The target is a cystatin domain-containing protein from an unclassified Sphingomonas, possibly just one domain of the full protein.

Target sequence: MRLVLASVAATLMFATAAQAQDAPAPVVGGFSATEATPEVTKAAEFALGELKIPADQLDRVEDVEKQVVAGMNYRFTLVLKDGHKWKVQVWAKLDRSYELTHSEEVHAH

The binder is a nanobody, starting from this sequence: QVQLVESGGGLVQAGGSLRLSCAASGSISNVNYMGWYRQAPGKQRELVAAIDSDGTIYYADSVKGRFTLSRDNAKNTVYLQMNSLKPEDTAVYYCNVYADSNYWGQGTQVTVSS

Co-folded model of the target and the binder:
């Protein structure tokens, strides 16, 4: 008598990265350079939290840009104390909440 | 608390002009931008023009070249000069200050007749 062992292949579905649920309202201008204001600091802290990076690992933000939308888009580079960098975009919404809309680790040489 | 008071709306024929004013009362901390949104019947509220804290001015493509935003810092007031008005510009126009909080005026009706 043949015993047939059926192998059940468990398909591991990677959860896709959460994509923006709603696009920001139509852009009324491009990105422009700006200073690292207190609002940018709040946006950077939010991005670190979403990336699971402890706040004390941040060295500085660089290349800060803003874009007027329904709210404000900020994009900048998080430079970590260990030399890792993250390019991020944060949407500051009309209700003053934040959403991380883009993140990309920049590989150091 | 902060109040935004709009004025200058009304009825105008196509090709005409209107000037909207918005005066802010009270103190507003950390202003990111000031400007105007509009909402036509059955449509979502859209950003029309804004001036940011650096003095850079942004316009929606649909109004660029026809509308001019300006600010009088001494009076804490923004103005929207609307020239070459079209029926498509008919909406309620809202003054907006995007800061630590998001402030709205009550709105002023602009109606452009053919």
């Amino acid at each position: 008598m043949r015993l047939v062992l059926a192998s059940v292949a468990a398909t591991l579905m990677f959860a896709t990265a959460a994509q923006a649920q709603d696009a920001p309202a139509p852009v009324v201008g491009g990105f422009s350079a700006t200073e690292a204001t207190p609002e940018v600091t709040k946006a950077a802290e939010f991005a670190l939290g979403e990336l699971k990076i402890p706040a004390d690992q941040l060295d500085r933000v660089e290349d800060v840009e803003k874009q007027v939308v329904a709210g404000m888009n900020y994009r900048f580079t998080l430079v970590l104390k260990d030399g890792h960098k993250w390019k991020v975009q944060v949407w500051a919404k009309l209700d003053r909440s934040y959403e991380l809309t883009h993140s990309e680790e920049v590989h150091a040489h | 608390q902060v109040q935004l008071v709009e004025s200058g709306g009304g009825l105008v024929q196509a090709g005409g002009s209107l000037r909207l004013s918005c005066a802010a009362s009270g103190s507003i901390s950390n202003v990111n931008y000031m400007g105007w949104y509009r909402q036509a019947p059955g449509k979502q509220r859209e950003l029309v023009a804004a001036i940011d804290s650096d003095g850079t001015i942004y316009y929606a493509d649909s109004v660029k070249g026809r509308f001019t935003l300006s600010r009088d810092n001494a009076k804490n007031t923004v103005y929207l000069q609307m020239n070459s008005l079209k029926p498509e510009d008919t909406a309620v126009y809202y003054c907006n200050v995007y800061a630590d909080s998001n402030y709205w005026g009550q709105g002023t009706q602009v109606t452009v007749s053919s």

The site spans loop residues P26 to G29, S32 to T34, V69 to G71 and L94, strand residues K66, V68, M72, Y74, A92, K93 and R96, and helix residues E39 and K42. Numbering runs sequentially along each chain, not by an antibody scheme.

All structures and outcomes here are computed, and none is measured by experiment. Each step swaps binder residues in the parent sequence, meaning the best design so far, and is compared with it.

## Step 1: Y33->F

Is Y33->F likely to strengthen binding?

Prediction: No, it probably weakens it. In CDR1, Y33 rests against the target's V68, G71 and M72 and hydrogen-bonds to the backbone of V69 and G71. Phenylalanine keeps the ring without the hydroxyl, and the variant cannot be placed reliably on the target. This suggests that the exposed backbone needs a polar partner. Y33 stays.

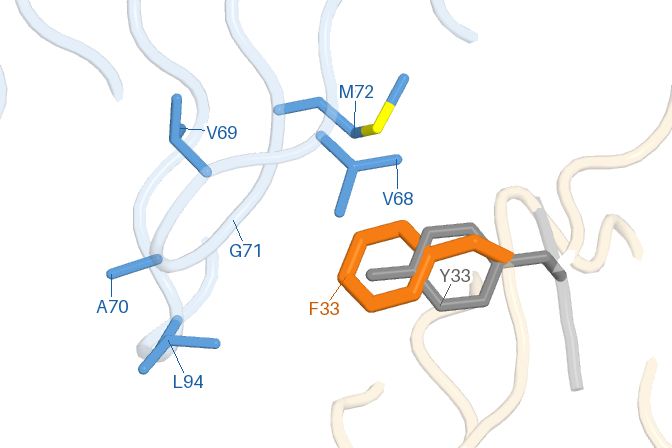
Y33->F near target V68, V69, G71 and M72, with the old side chain gray, the new one orange and target residues blue. These views use one predicted model apiece and draw its polar contacts as dashes; only those that persist from model to model count as bonds in the text.

## Step 2: Y33->G

What would you expect if Y33->G were applied to the binder?

Prediction: Expect weaker binding, likely. Glycine offers no side chain to cover the target's V68 and M72 or reach its backbone, and it makes CDR1 more flexible. Either could explain why no dependable complex emerges. The swap is dropped.

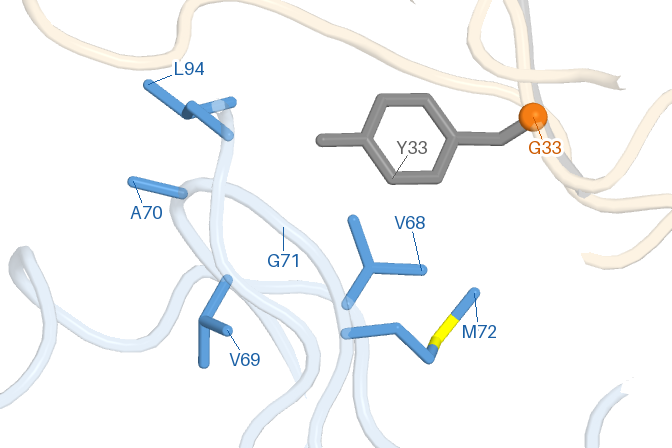
Y33->G laid onto the parent's pose, beside target V68, G71 and M72.

## Step 3: N102->S

Is binding gained or reduced with N102->S?

Prediction: Reduced. In CDR3, N102 hydrogen-bonds to the backbone of the target's L94 and lies against L94 and R96. Serine keeps the bond but seems too short to cover those residues. The binder's D100 also loses its backbone hydrogen bond to R96. N102 remains.

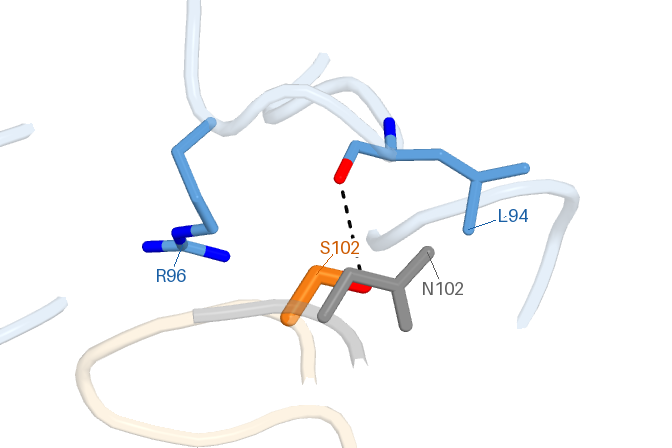
N102->S beside target L94 and R96.

## Step 4: Y59->H

Relative to the parent sequence, is the Y59->H variant a tighter or a looser binder?

Prediction: Neither; affinity is about the same. Both rings only graze the target's V28, so this CDR2 position probably contributes little. A new contact between the binder's L47 and the target's V69 brings no evident benefit, and the parent sequence stands.

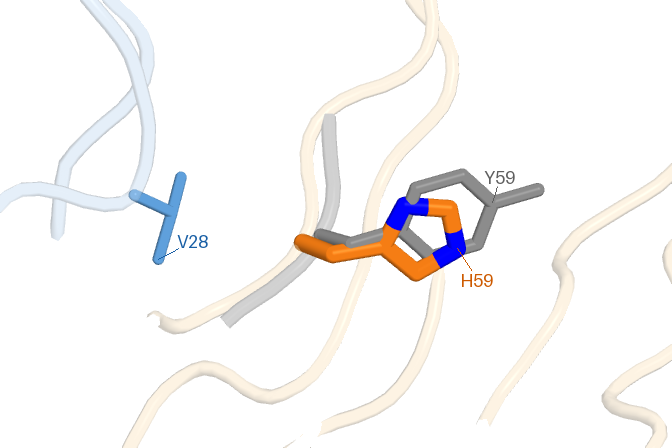
Y59->H near target V28.

## Step 5: Y98->F

Does the Y98->F variant bind the target less or more avidly?

Prediction: More avidly. In CDR3, Y98 nestles among the target's G71, A92, K93, L94 and R96, hydrogen-bonding to R96 and the backbone of A92 and K93. Phenylalanine keeps the packing and gives up those bonds, while the binder's N30 and N32 gain contact with the target's P38 and E39. Burying a hydroxyl means stripping away its water, and here the bonds may not repay that cost. This variant becomes the parent sequence.

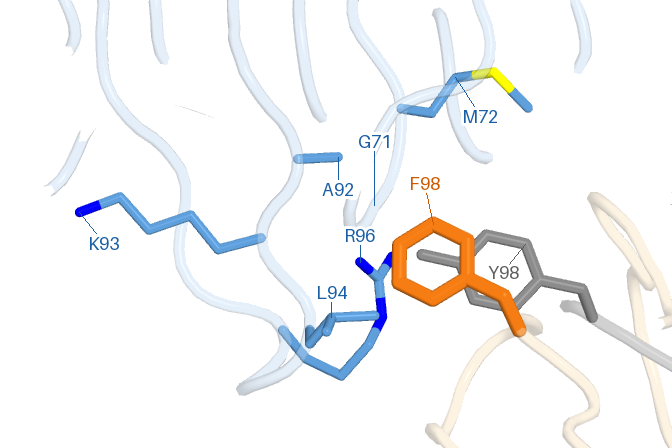
Y98->F among target G71, A92, K93, L94 and R96.

## Step 6: S101->H

Quick check on S101->H: gain, loss, or wash?

Prediction: A large loss. S101 in CDR3 only brushes the target's R96, yet with histidine there is no trustworthy pose. So light a contact does not explain the result, though a bulkier residue might disturb the loop's shape. S101 is kept.

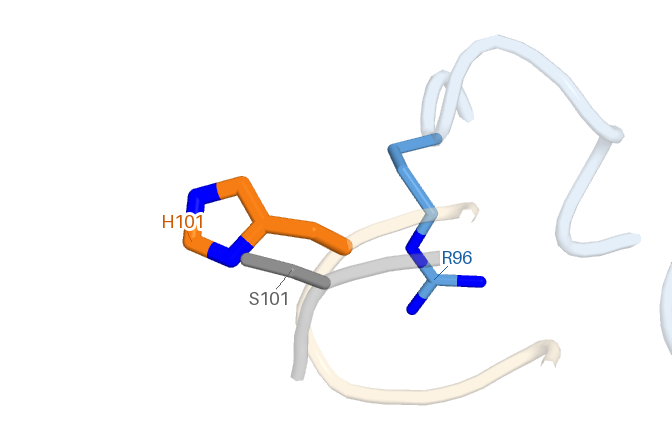
S101->H near target R96.

## Step 7: Y58->R and F98->Y

Are Y58->R and F98->Y together likely to strengthen binding?

Prediction: No, they probably weaken it greatly. Arginine in CDR2 touches the target's V68 as tyrosine did, but brings charge to a nonpolar surface. Y98 regains its hydrogen bonds. The binder repositions, and its D100 loses both a salt bridge to the target's K42 and an unfavorable approach to E39. Step 5 suggests that restoring Y98 accounts for some of the loss, but arginine's share is unknown. Neither is kept.

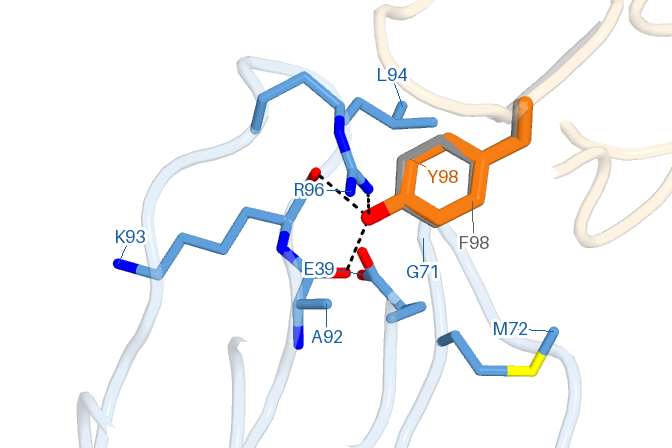
F98->Y among target A92, K93, L94 and R96, with the old binder laid onto the new pose.

## Step 8: N32->L and Y58->T

What would you expect from N32->L with Y58->T?

Prediction: Expect stronger binding, probably. In CDR1, leucine stays against the target's E39 but gives up asparagine's hydrogen bond to Y74. Threonine meets both V28 and V68, where tyrosine now meets only V68, and its short, branched shape may suit these valines.

The binder's framework Y37 also gains a hydrogen bond to the target's V69 backbone, while N30 leaves the target's P38 and D100 leaves E39 and K42. Neither swap can be credited alone, and both enter the parent sequence.

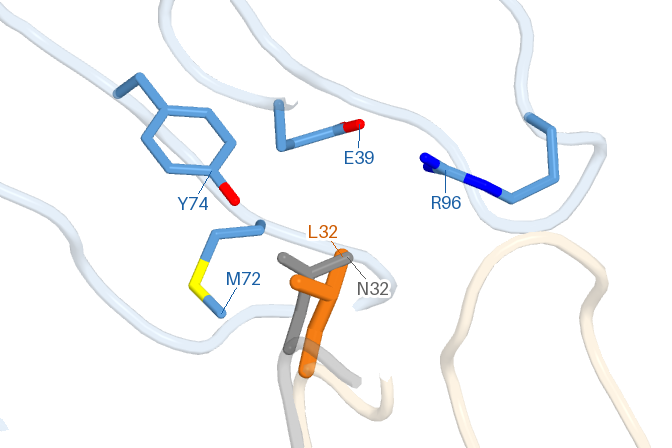
N32->L near target E39, M72 and Y74.

## Step 9: D52->Y and A99->M

Is binding gained or reduced with D52->Y and A99->M?

Prediction: Sharply reduced. D52 in CDR2 forms a salt bridge with the target's K66, and the backbone of A99 in CDR3 hydrogen-bonds to R96. The variant yields no credible complex. Losing the charge is a plausible cause, but either larger side chain could also crowd the interface. Both are discarded.

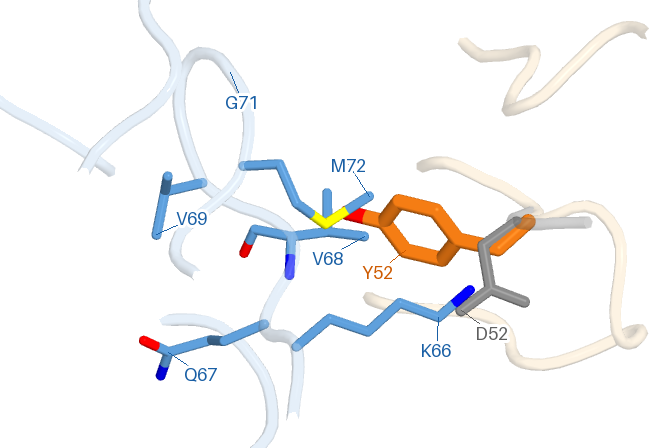
D52->Y laid onto the parent's pose, near target K66, V68 and M72.

## Step 10: L32->K and F98->I

Does L32->K with F98->I make a tighter or a looser binder?

Prediction: Much looser. The parent sequence sets L32 against the target's E39 and F98 in the pocket around A92 and L94, but the variant has no reliable placement. Lysine could in principle pair with E39, though R96 nearby is also positive. Isoleucine is nonpolar but lacks a broad, flat ring. Either swap may be responsible, and neither is retained.

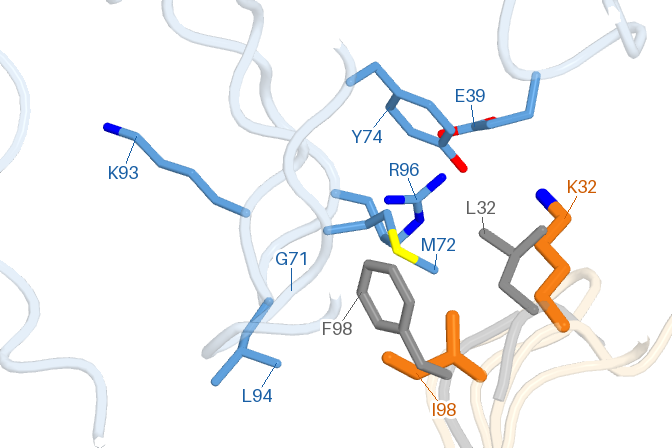
F98->I and L32->K laid onto the parent's pose, near target E39, L94 and R96.

## Step 11: Y33->N, M34->R and S53->D

Does the variant with Y33->N, M34->R and S53->D bind less or more avidly?

Prediction: More avidly. Asparagine keeps tyrosine's contacts with the target's V68 and M72 and its hydrogen bond to the G71 backbone, though not the bond to V69. In CDR2, S53 only skims K66, whereas aspartate forms a salt bridge, joining the binder's D52 and D54 around that lysine. Neither methionine nor arginine at 34 makes lasting target contact.

Elsewhere, the binder's D100 regains its backbone bond to R96, W104 meets L94, and D54 loses a hydrogen bond to T34. Better charge pairing is a plausible explanation, though no swap is isolated. All three join the parent sequence.

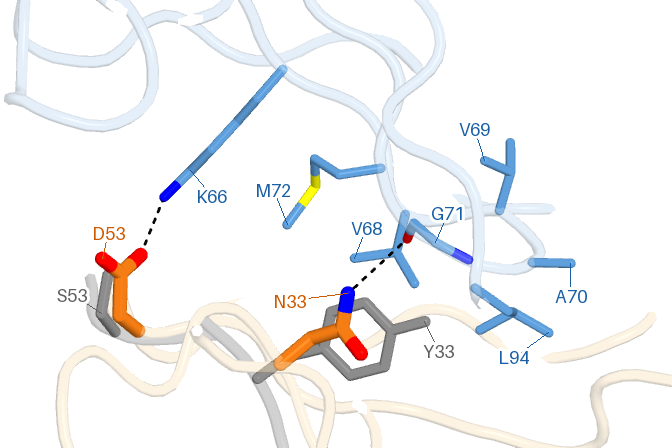
Y33->N and S53->D beside target K66, V68, G71 and M72.

## Step 12: A50->P and T58->Y

A50->P with T58->Y: gain, loss, or wash?

Prediction: A wash. In CDR2, proline presses against the target's V68, which alanine hardly reaches. Tyrosine keeps V68 but loses threonine's contact with V28, and the binder settles differently. The changes may offset each other. The parent sequence is unchanged.

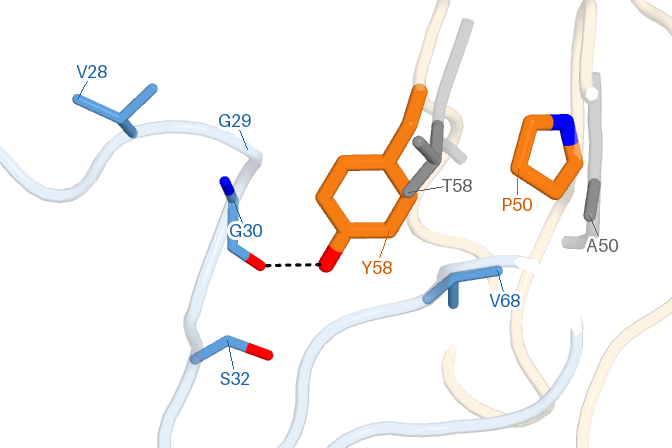
T58->Y and A50->P near target V28 and V68.

## Step 13: T58->I and F98->N

Are T58->I and F98->N likely to strengthen binding?

Prediction: No, they probably weaken it substantially. Isoleucine holds the target's V68 but loses V28. Asparagine hydrogen-bonds to R96 but gives up all the ring's packing with G71, A92, K93, L94 and R96. The underfilled pocket seems the likelier cause, although the swaps come together. Both are set aside.

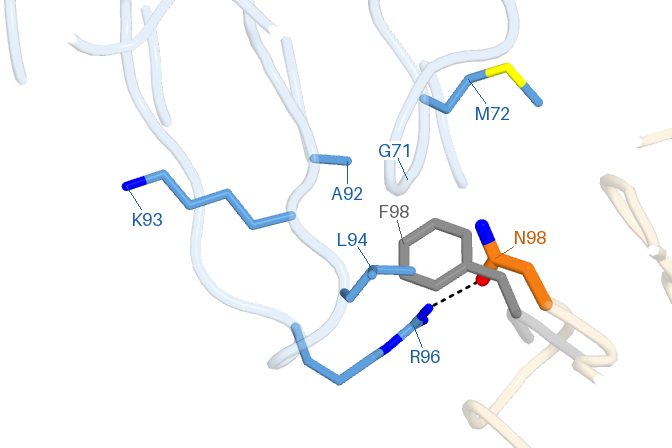
F98->N among target G71, A92, K93, L94 and R96.

## Step 14: L32->R, D54->S and T58->S

What would you expect from L32->R, D54->S and T58->S?

Prediction: Expect much weaker binding, likely. Arginine adds a salt bridge to the target's E39 but comes close to the positive R96, which the binder's F98 no longer lies against. S54 forfeits aspartate's salt bridge to K66. S58 trades contact with V28 for V27, keeps V68 and hydrogen-bonds to its backbone. Repulsion and the lost bridge may outweigh the new bonds. None is carried forward.

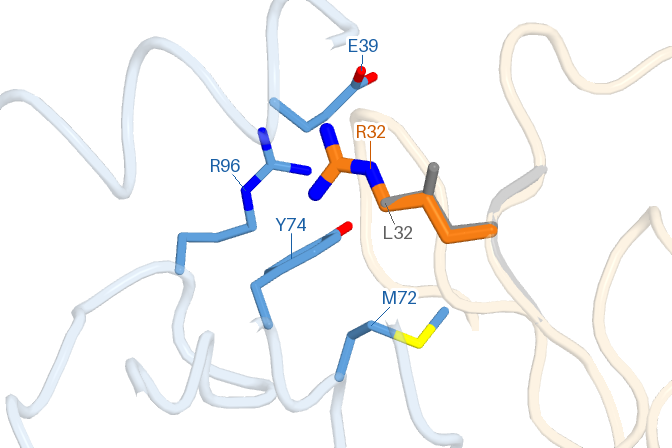
L32->R near target E39 and R96, with the old binder laid onto the new pose.

## Step 15: D52->L, D54->T and Y59->R

Is binding gained or reduced with D52->L, D54->T and Y59->R?

Prediction: Greatly reduced. Both aspartates lose their salt bridges to the target's K66. Leucine instead leans on K66, V68 and M72, while threonine scarcely reaches K66. Position 59 stays peripheral, near V28. In the binder's framework, Y37 loses the target's L94 and L47 moves from V69 to V68. Nonpolar contact appears a poor substitute for charge pairing here, and the parent sequence stays.

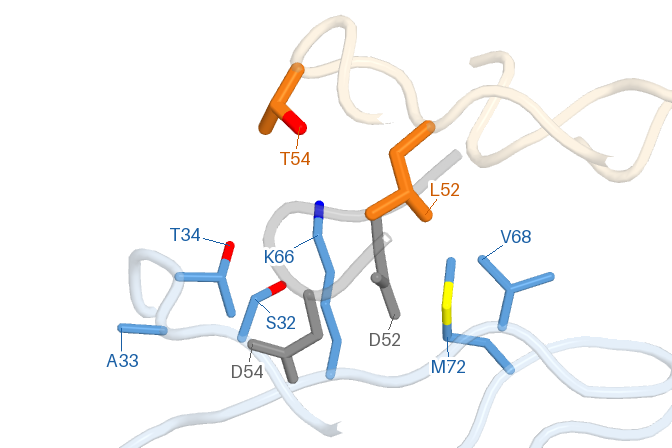
D52->L and D54->T near target K66, V68 and M72.

## Step 16: N33->S, Y59->F and S101->I

Do N33->S, Y59->F and S101->I make a tighter or a looser binder?

Prediction: Much looser. Serine loses asparagine's hydrogen bond to the target's G71 backbone and only grazes V68 and M72. F59 gains a backbone-to-backbone hydrogen bond with V28, and the binder's T58 slides from V68 to V27. Isoleucine, like serine at 101, hardly meets R96. The weakened hold at 33 may matter, but step 6 also casts suspicion on enlarging 101. All three are dropped.

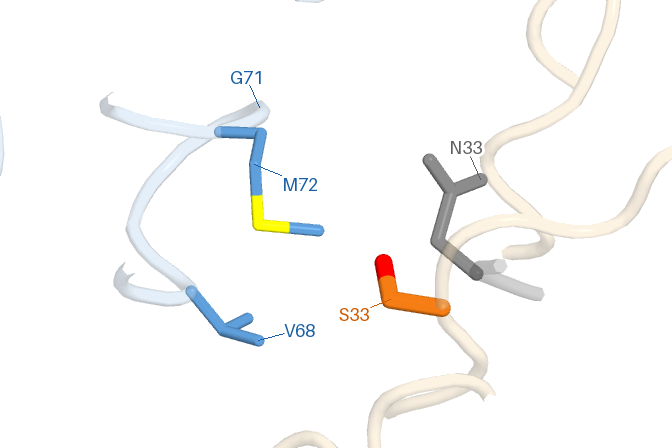
N33->S beside target V68, G71 and M72.

## Step 17: F98->I and N102->F

Does the variant with F98->I and N102->F bind less or more avidly?

Prediction: Far less avidly. F98 fills the pocket beside the target's L94, and N102 touches L94 and hydrogen-bonds to its backbone. The swaps remove both the pocket's ring and that polar side chain, and no convincing pose results. F98->I also features in the loss at step 10, but is never tried alone. Neither swap is kept.

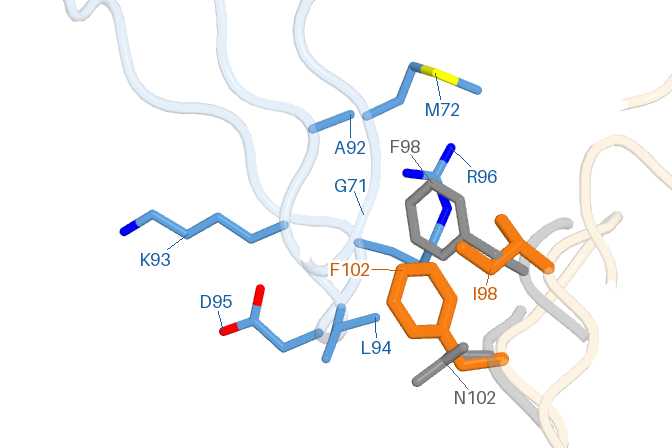
F98->I and N102->F laid onto the parent's pose, near target A92, L94 and R96.

## What this target wants

The best design is the one from step 11, with a confidently modelled interface and predicted binding far stronger than at the start. It carries N32->L, Y33->N, M34->R, S53->D, Y58->T and Y98->F.

Final sequence: QVQLVESGGGLVQAGGSLRLSCAASGSISNVLNRGWYRQAPGKQRELVAAIDDDGTITYADSVKGRFTLSRDNAKNTVYLQMNSLKPEDTAVYYCNVFADSNYWGQGTQVTVSS

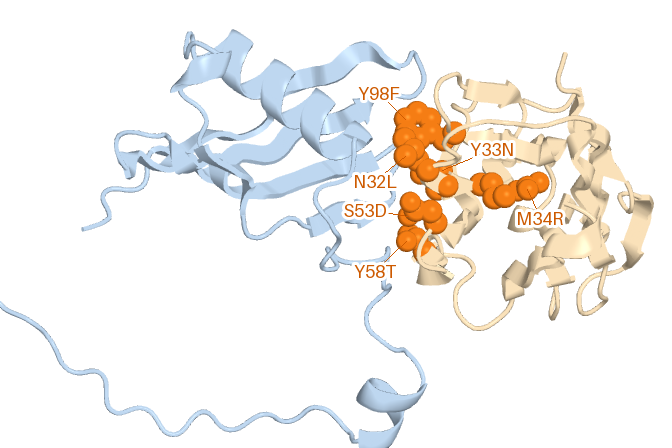
The final complex, with the target pale blue, the binder pale orange and side chains that differ from the start as orange spheres.

The predictions favor an aromatic ring at binder position 98, filling the pocket of the target's G71, A92, K93, L94 and R96. Phenylalanine over tyrosine is the only gain traced to a single swap. They also favor aspartates at 52, 53 and 54 around the target's K66, and a residue at 33, such as asparagine or tyrosine, that both covers V68 and M72 and hydrogen-bonds to the G71 backbone.

In support, the preferred design has L32 against the target's E39, T58 against V28 and V68, and N102 bonding to the L94 backbone. The backbones of A99 and D100 engage R96, while framework Y37, L47 and W104 cover the target's V69, A70 and L94.

The predictions argue against phenylalanine or glycine at 33, histidine at 101 and serine at 102. Less certainly, since the evidence comes from combined swaps, they disfavor losing the ring at 98, removing negative charge near K66, and placing a positive residue at 32, close to the target's R96.